# Nanobody substitutions against a viral tail protein

The target is a tail protein from a viral metagenome, possibly a single domain of it.

Target sequence: MMSDIAEKTLDVRNAPVKKHVYFTAEDVTTADTITLDELTTINLAYLIDRSAGTAVTFTNATNVITITGSYSDVDIVGIAVGV

Starting nanobody: QVQLQESGGGLVQAGGSLRLSCAASERISSILRIGWFRQAPGREREFLAQIVWPSDYTYYAESVKDRTTISRDNAKNTVYLEMNNLNADDTGIYFCAAQGPGFYSRRGDFDYWGQGTQVTVSS

The site spans the target's strands and loops from Phe23 to Leu36 and from Thr59 to Thr68, both rich in threonine. The nanobody, or binder, meets it with its three binding loops, CDR1 to CDR3. Numbering is sequential along each chain, without an antibody scheme.

Every structure and effect on binding here comes from computation, not experiment. Each design is compared with the working design, the best so far, which is initially the starting nanobody.

## Tyr57Glu

Q: What does Tyr57Glu do in CDR2?

A: It is predicted to bind far worse. Tyrosine lies against target Ala31, Thr66 and Thr68. Glutamate hydrogen-bonds to target Thr59 but leaves Ala31, and binder Arg33 and Ser55 lose their hydrogen bonds. A charge seems a poor replacement for the ring.

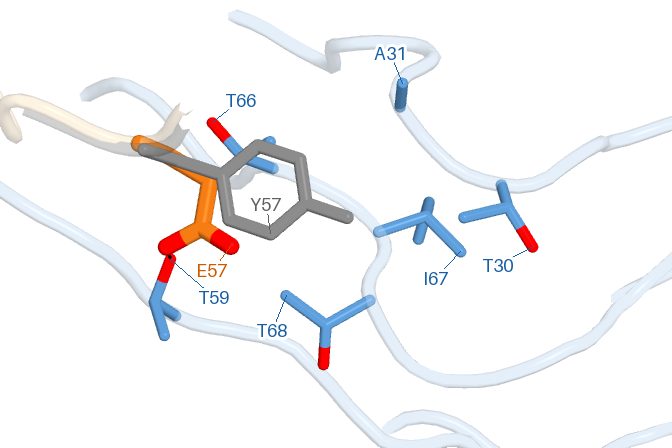
Tyr57Glu near target Ala31, Thr59, Thr66 and Thr68, with the old side chain gray, the new orange and the target blue. Throughout, dashed lines are the polar contacts of just the one model drawn; only those that persist from model to model count as bonds in the text.

## Gly102Leu and Tyr104Thr

Q: How do Gly102Leu and Tyr104Thr fare in CDR3?

A: The pair ranks far lower, and the binder cannot be placed reliably. Originally, the glycine backbone bonds to target Thr35, while the tyrosine touches Val28 and hydrogen-bonds to Asp27 and Asp32. Neither substitution can be singled out.

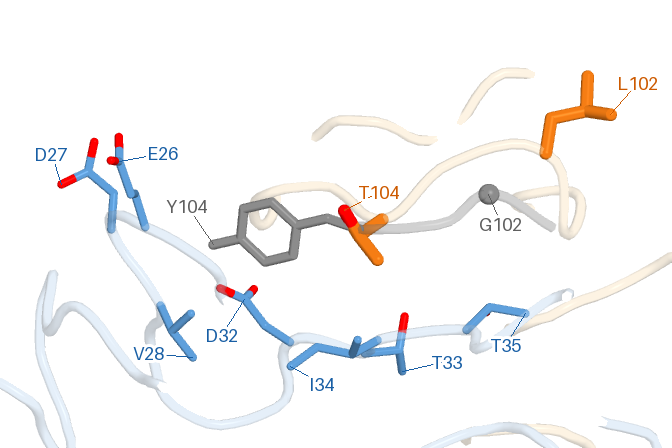
Gly102Leu and Tyr104Thr near target Asp27, Val28, Asp32 and Thr35.

## Gly102Phe

Q: What about Gly102Phe alone?

A: It is expected to hurt. The backbone bond to target Thr35 survives, but the ring finds no partner. Binder Arg106 gains a salt bridge to target Asp32, while binder Arg33 and Ser55 lose bonds to target Thr33 and Thr66, perhaps the greater cost.

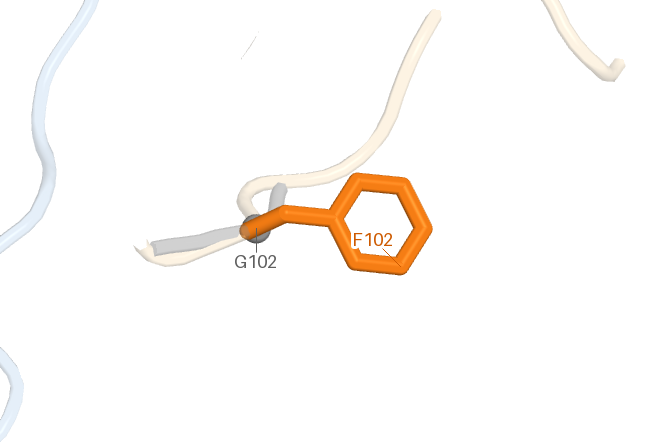
Gly102Phe, with no target residue close enough to draw.

## Tyr57Phe

Q: What follows from Tyr57Phe, which removes a hydroxyl?

A: The ranking is about the same. Phenylalanine covers target Ala31, Thr66 and Thr68 just as tyrosine does, suggesting that the ring matters more than the hydroxyl. The working design keeps tyrosine.

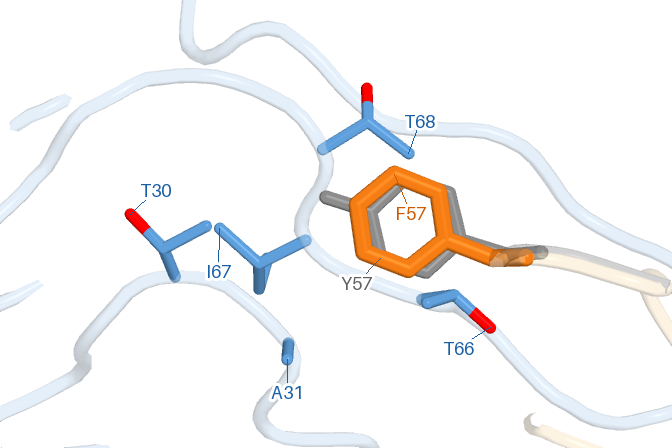
Tyr57Phe beside target Ala31, Thr66 and Thr68.

## Tyr104Ala and Arg107Ser

Q: How does CDR3 respond to Tyr104Ala with Arg107Ser?

A: Predicted binding is far worse. Alanine gives up tyrosine's contacts with target Asp27, Val28 and Asp32 and only grazes Thr33. Serine loses arginine's bond to the target Thr30 backbone. Either loss may matter, and binder Arg106's new salt bridge to target Asp32 does not compensate.

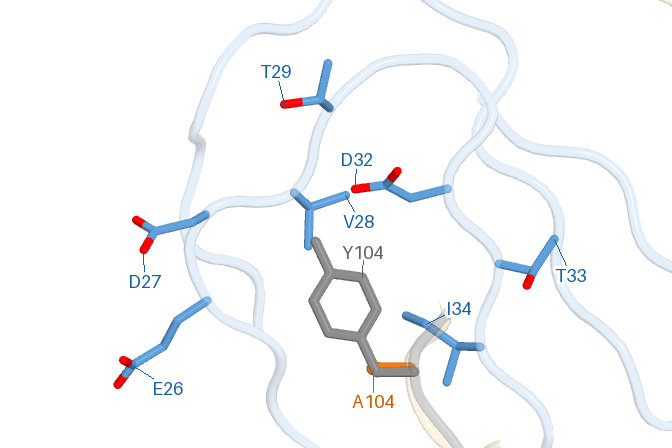
Tyr104Ala near target Asp27, Val28, Asp32 and Thr33.

## Trp53Ile

Q: What is the effect of Trp53Ile in CDR2?

A: It is predicted to bind better and enters the working design. Neither side chain touches the target consistently, so contacts do not explain the gain. An effect on loop shape is one possibility.

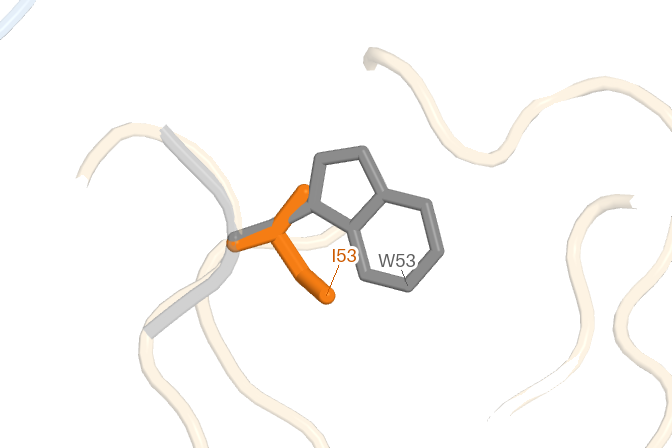
Trp53Ile, with no target residue within drawing range.

## Gly102Arg and Tyr104Ile

Q: Where does Gly102Arg with Tyr104Ile rank?

A: It ranks higher, and both substitutions are carried forward. Arginine keeps the backbone bond to target Thr35. Isoleucine trades tyrosine's contacts for a nonpolar fit against target Ala25. Binder Phe103 leaves target Leu36, while binder Arg106 gains a bond to the target Glu26 backbone and a salt bridge to Asp32.

Added positive charge may suit this acidic region, but neither substitution is isolated. The salt bridge also appears in lower-ranking designs, so it is not sufficient.

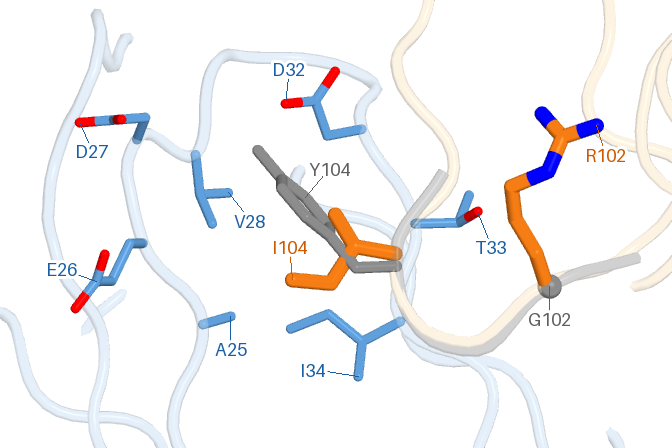
Gly102Arg and Tyr104Ile near target Ala25, Glu26, Asp27 and Asp32.

## Ile34Met and Ser105Val

Q: What comes of Ile34Met in CDR1 with Ser105Val in CDR3?

A: Predicted binding is essentially unchanged, and neither is kept. Binder position 34 makes no lasting target contact either way. Valine preserves serine's backbone pairing with target Thr33, which needs no particular side-chain group.

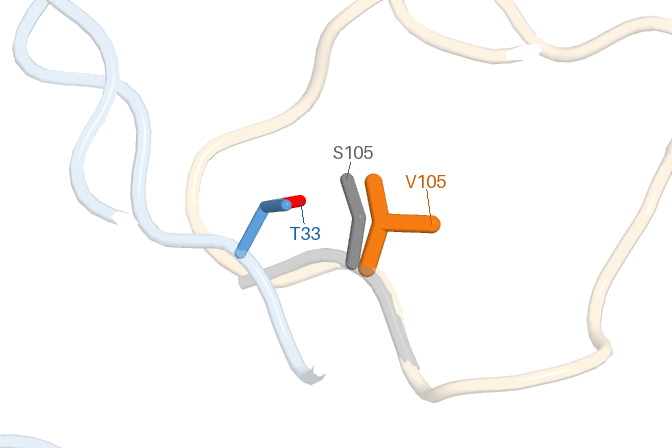
Ser105Val beside target Thr33.

## Val52Ile

Q: How does Val52Ile affect CDR2?

A: It is expected to make little difference, so valine stays. The longer side chain keeps target Thr33 and also reaches Thr66. There seems to be room here, but little reward for filling it.

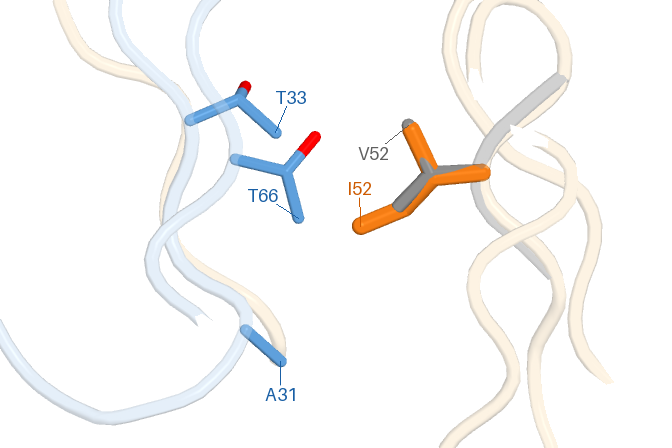
Val52Ile near target Ala31, Thr33 and Thr66.

## Ser105Thr

Q: What happens with Ser105Thr?

A: The design ranks lower. Threonine keeps the backbone pairing with target Thr33 and adds a hydrogen bond to it, but binder Phe103 loses target Phe23. That lost aromatic contact may outweigh the bond. Branching alone is an unlikely cause, since valine is tolerated alongside Ile34Met.

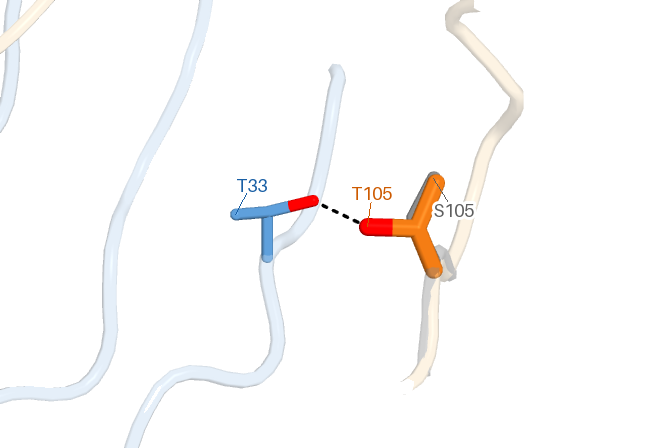
Ser105Thr beside target Thr33.

## Tyr57Arg and Arg106Lys

Q: How do Tyr57Arg and Arg106Lys do together?

A: They are predicted to bind far worse, with no dependable placement on the target. The pair removes the ring over target Ala31, Thr66 and Thr68, and the arginine that engages Glu26, Asp27 and Asp32. Either could be responsible.

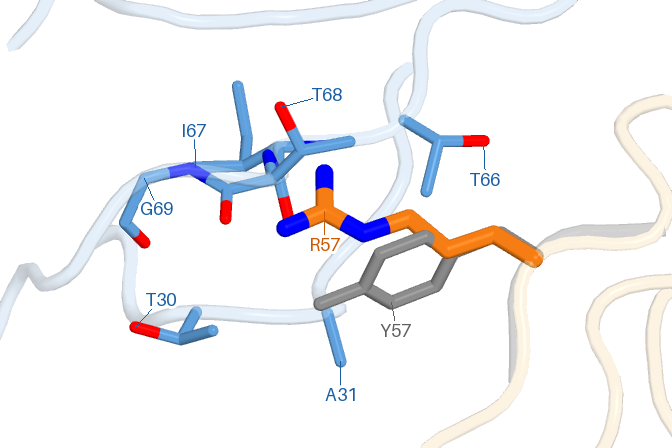
Tyr57Arg overlaid on the working design's pose, near target Ala31, Thr66 and Thr68.

## Arg33Ala and Ile104Gly

Q: What results from Arg33Ala in CDR1 with Ile104Gly in CDR3?

A: The ranking falls a long way. Alanine loses arginine's bond to the target Ala31 backbone, and glycine loses isoleucine's contact with target Ala25. Binder Phe103 also parts from target Phe23 and Thr35, suggesting that the disruption spreads along CDR3.

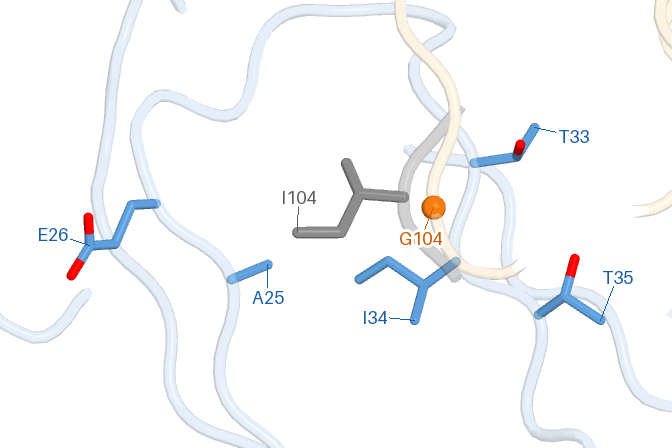
Ile104Gly near target Ala25, Thr33 and Thr35.

## Arg107Pro

Q: What does Arg107Pro mean for CDR3?

A: It is expected to hurt badly. Proline still touches target Ala31 but loses the bonds to Thr30 and Asp32. It has neither arginine's long polar side chain nor a backbone NH to donate, which plausibly explains both losses.

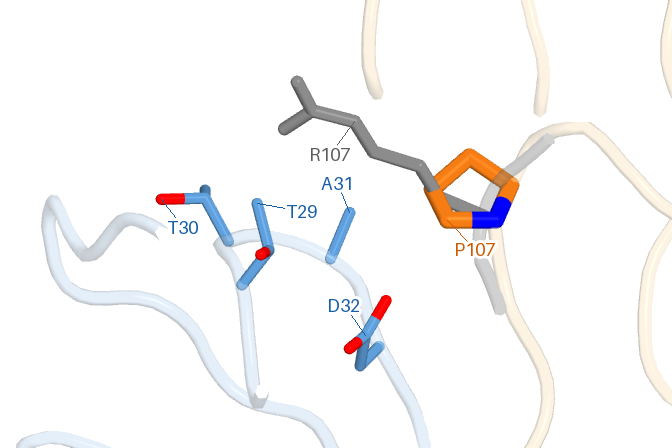
Arg107Pro near target Thr30, Ala31 and Asp32.

## Tyr57Lys and Arg106Lys

Q: How does Tyr57Lys fare with Arg106Lys?

A: This design ranks far lower, and its position on the target is uncertain. Lysine lacks tyrosine's flat face for target Ala31, Thr66 and Thr68, and arginine's broad bonding group for the acidic loop. Arg106Lys is never tested alone, so its share is unknown.

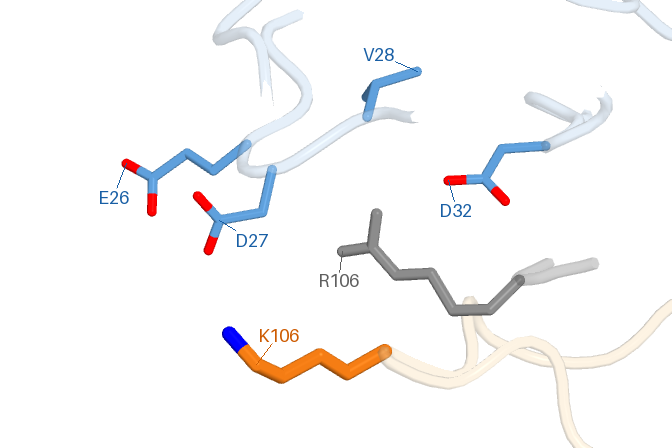
Arg106Lys overlaid on the working design's pose, near target Glu26, Asp27 and Asp32.

## Leu32Ser and Ser55Met

Q: What do Leu32Ser in CDR1 and Ser55Met in CDR2 bring?

A: Together they are predicted to bind far worse. Position 32 loses leucine's contacts with target Thr33 and Val64. Methionine spreads over target Thr59, Asn60, Ala61, Val64 and Thr66 but forfeits the hydrogen bond to Thr66. The wider contact apparently cannot offset these losses.

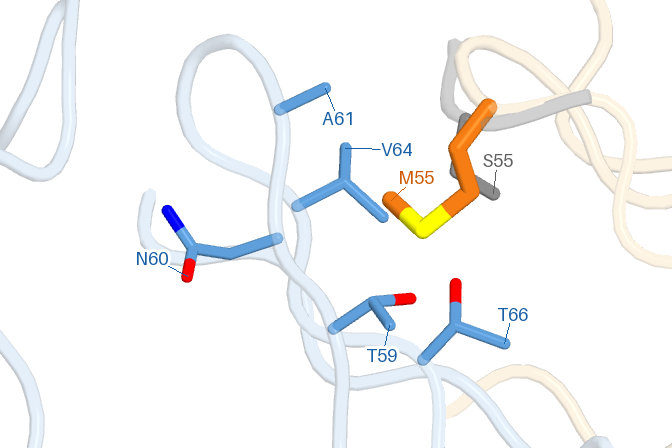
Ser55Met near target Thr59, Ala61, Val64 and Thr66.

## Tyr57Asn

Q: What is the result of Tyr57Asn?

A: It ranks far lower. Asparagine bonds to target Thr59 and touches Thr66, but abandons Ala31 and Thr68. Since it is neutral, this suggests that losing the ring is costly even without adding charge.

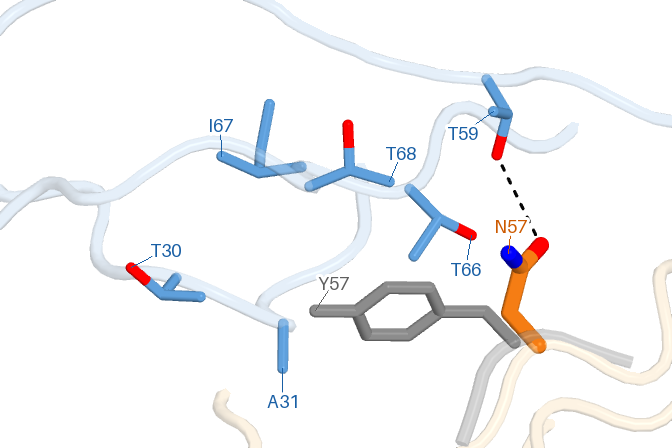
Tyr57Asn near target Ala31, Thr59, Thr66 and Thr68.

## Arg102Ile and Phe103Trp

Q: How do Arg102Ile and Phe103Trp change things?

A: The pair is expected to hurt. Both keep their backbone bonds to target Thr35, and tryptophan adds target Leu36 to Phe23 and Ile34. However, a positive charge is gone, and binder Arg33 loses its bond to target Ala31. The cause remains unresolved.

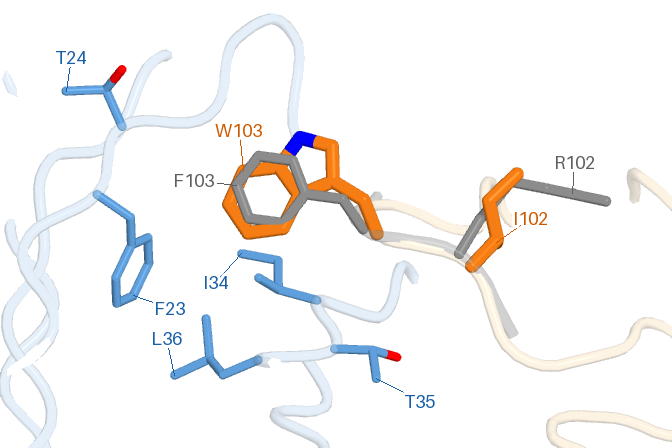
Arg102Ile and Phe103Trp near target Phe23, Ile34, Thr35 and Leu36.

## Leu32Ser and Phe103Thr

Q: What about Leu32Ser with Phe103Thr?

A: Predicted binding is worse. Serine again loses target Thr33 and Val64. Threonine holds the backbone pairing with target Thr35 but no longer covers Phe23 and Ile34. Lost hydrophobic contact at either position could account for the drop.

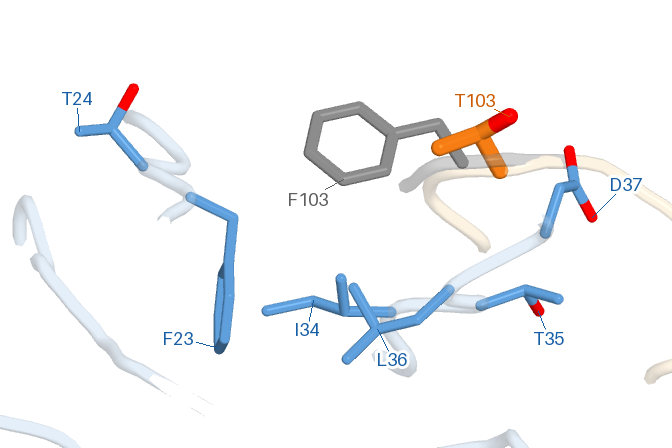
Phe103Thr near target Phe23, Ile34 and Thr35.

## The final design

The best design carries Trp53Ile, Gly102Arg and Tyr104Ile. It ranks far higher than the starting nanobody, and its interface is predicted with confidence.

Final sequence: QVQLQESGGGLVQAGGSLRLSCAASERISSILRIGWFRQAPGREREFLAQIVIPSDYTYYAESVKDRTTISRDNAKNTVYLEMNNLNADDTGIYFCAAQGPRFISRRGDFDYWGQGTQVTVSS

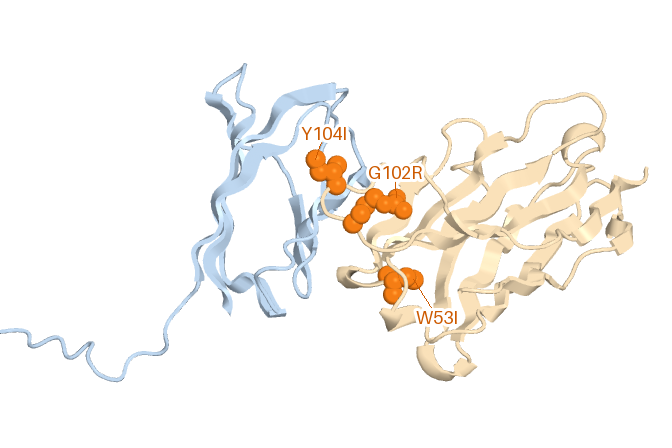
The final complex, with the target pale blue, the binder pale orange and the substituted side chains as orange spheres.

## What this target wants from a binder

The predictions favor a CDR3 that pairs its backbone with the target strand, through binder positions 102 and 103 at Thr35, 105 at Thr33 and 107 at Asp32. Binder Phe103 covers target Phe23 and Ile34, while binder Arg106 and Arg107 engage the acidic stretch from Glu26 to Asp32. Arginine at 102 with isoleucine at 104 is favored as a pair.

In CDR2, the predictions favor an aromatic ring at 57 over target Ala31, Thr66 and Thr68, and isoleucine over tryptophan at 53. Binder Leu32, Arg33 and Ser55 supply supporting contacts, though their importance is inferred only from paired substitutions.

The predictions argue against charged or small polar residues at binder position 57, proline at 107, threonine at 105 and phenylalanine in place of glycine at 102. Every design with glycine, alanine or threonine at 104 also ranks far lower, though each has a second substitution. Extra contacts seldom improve the ranking when established ones are lost.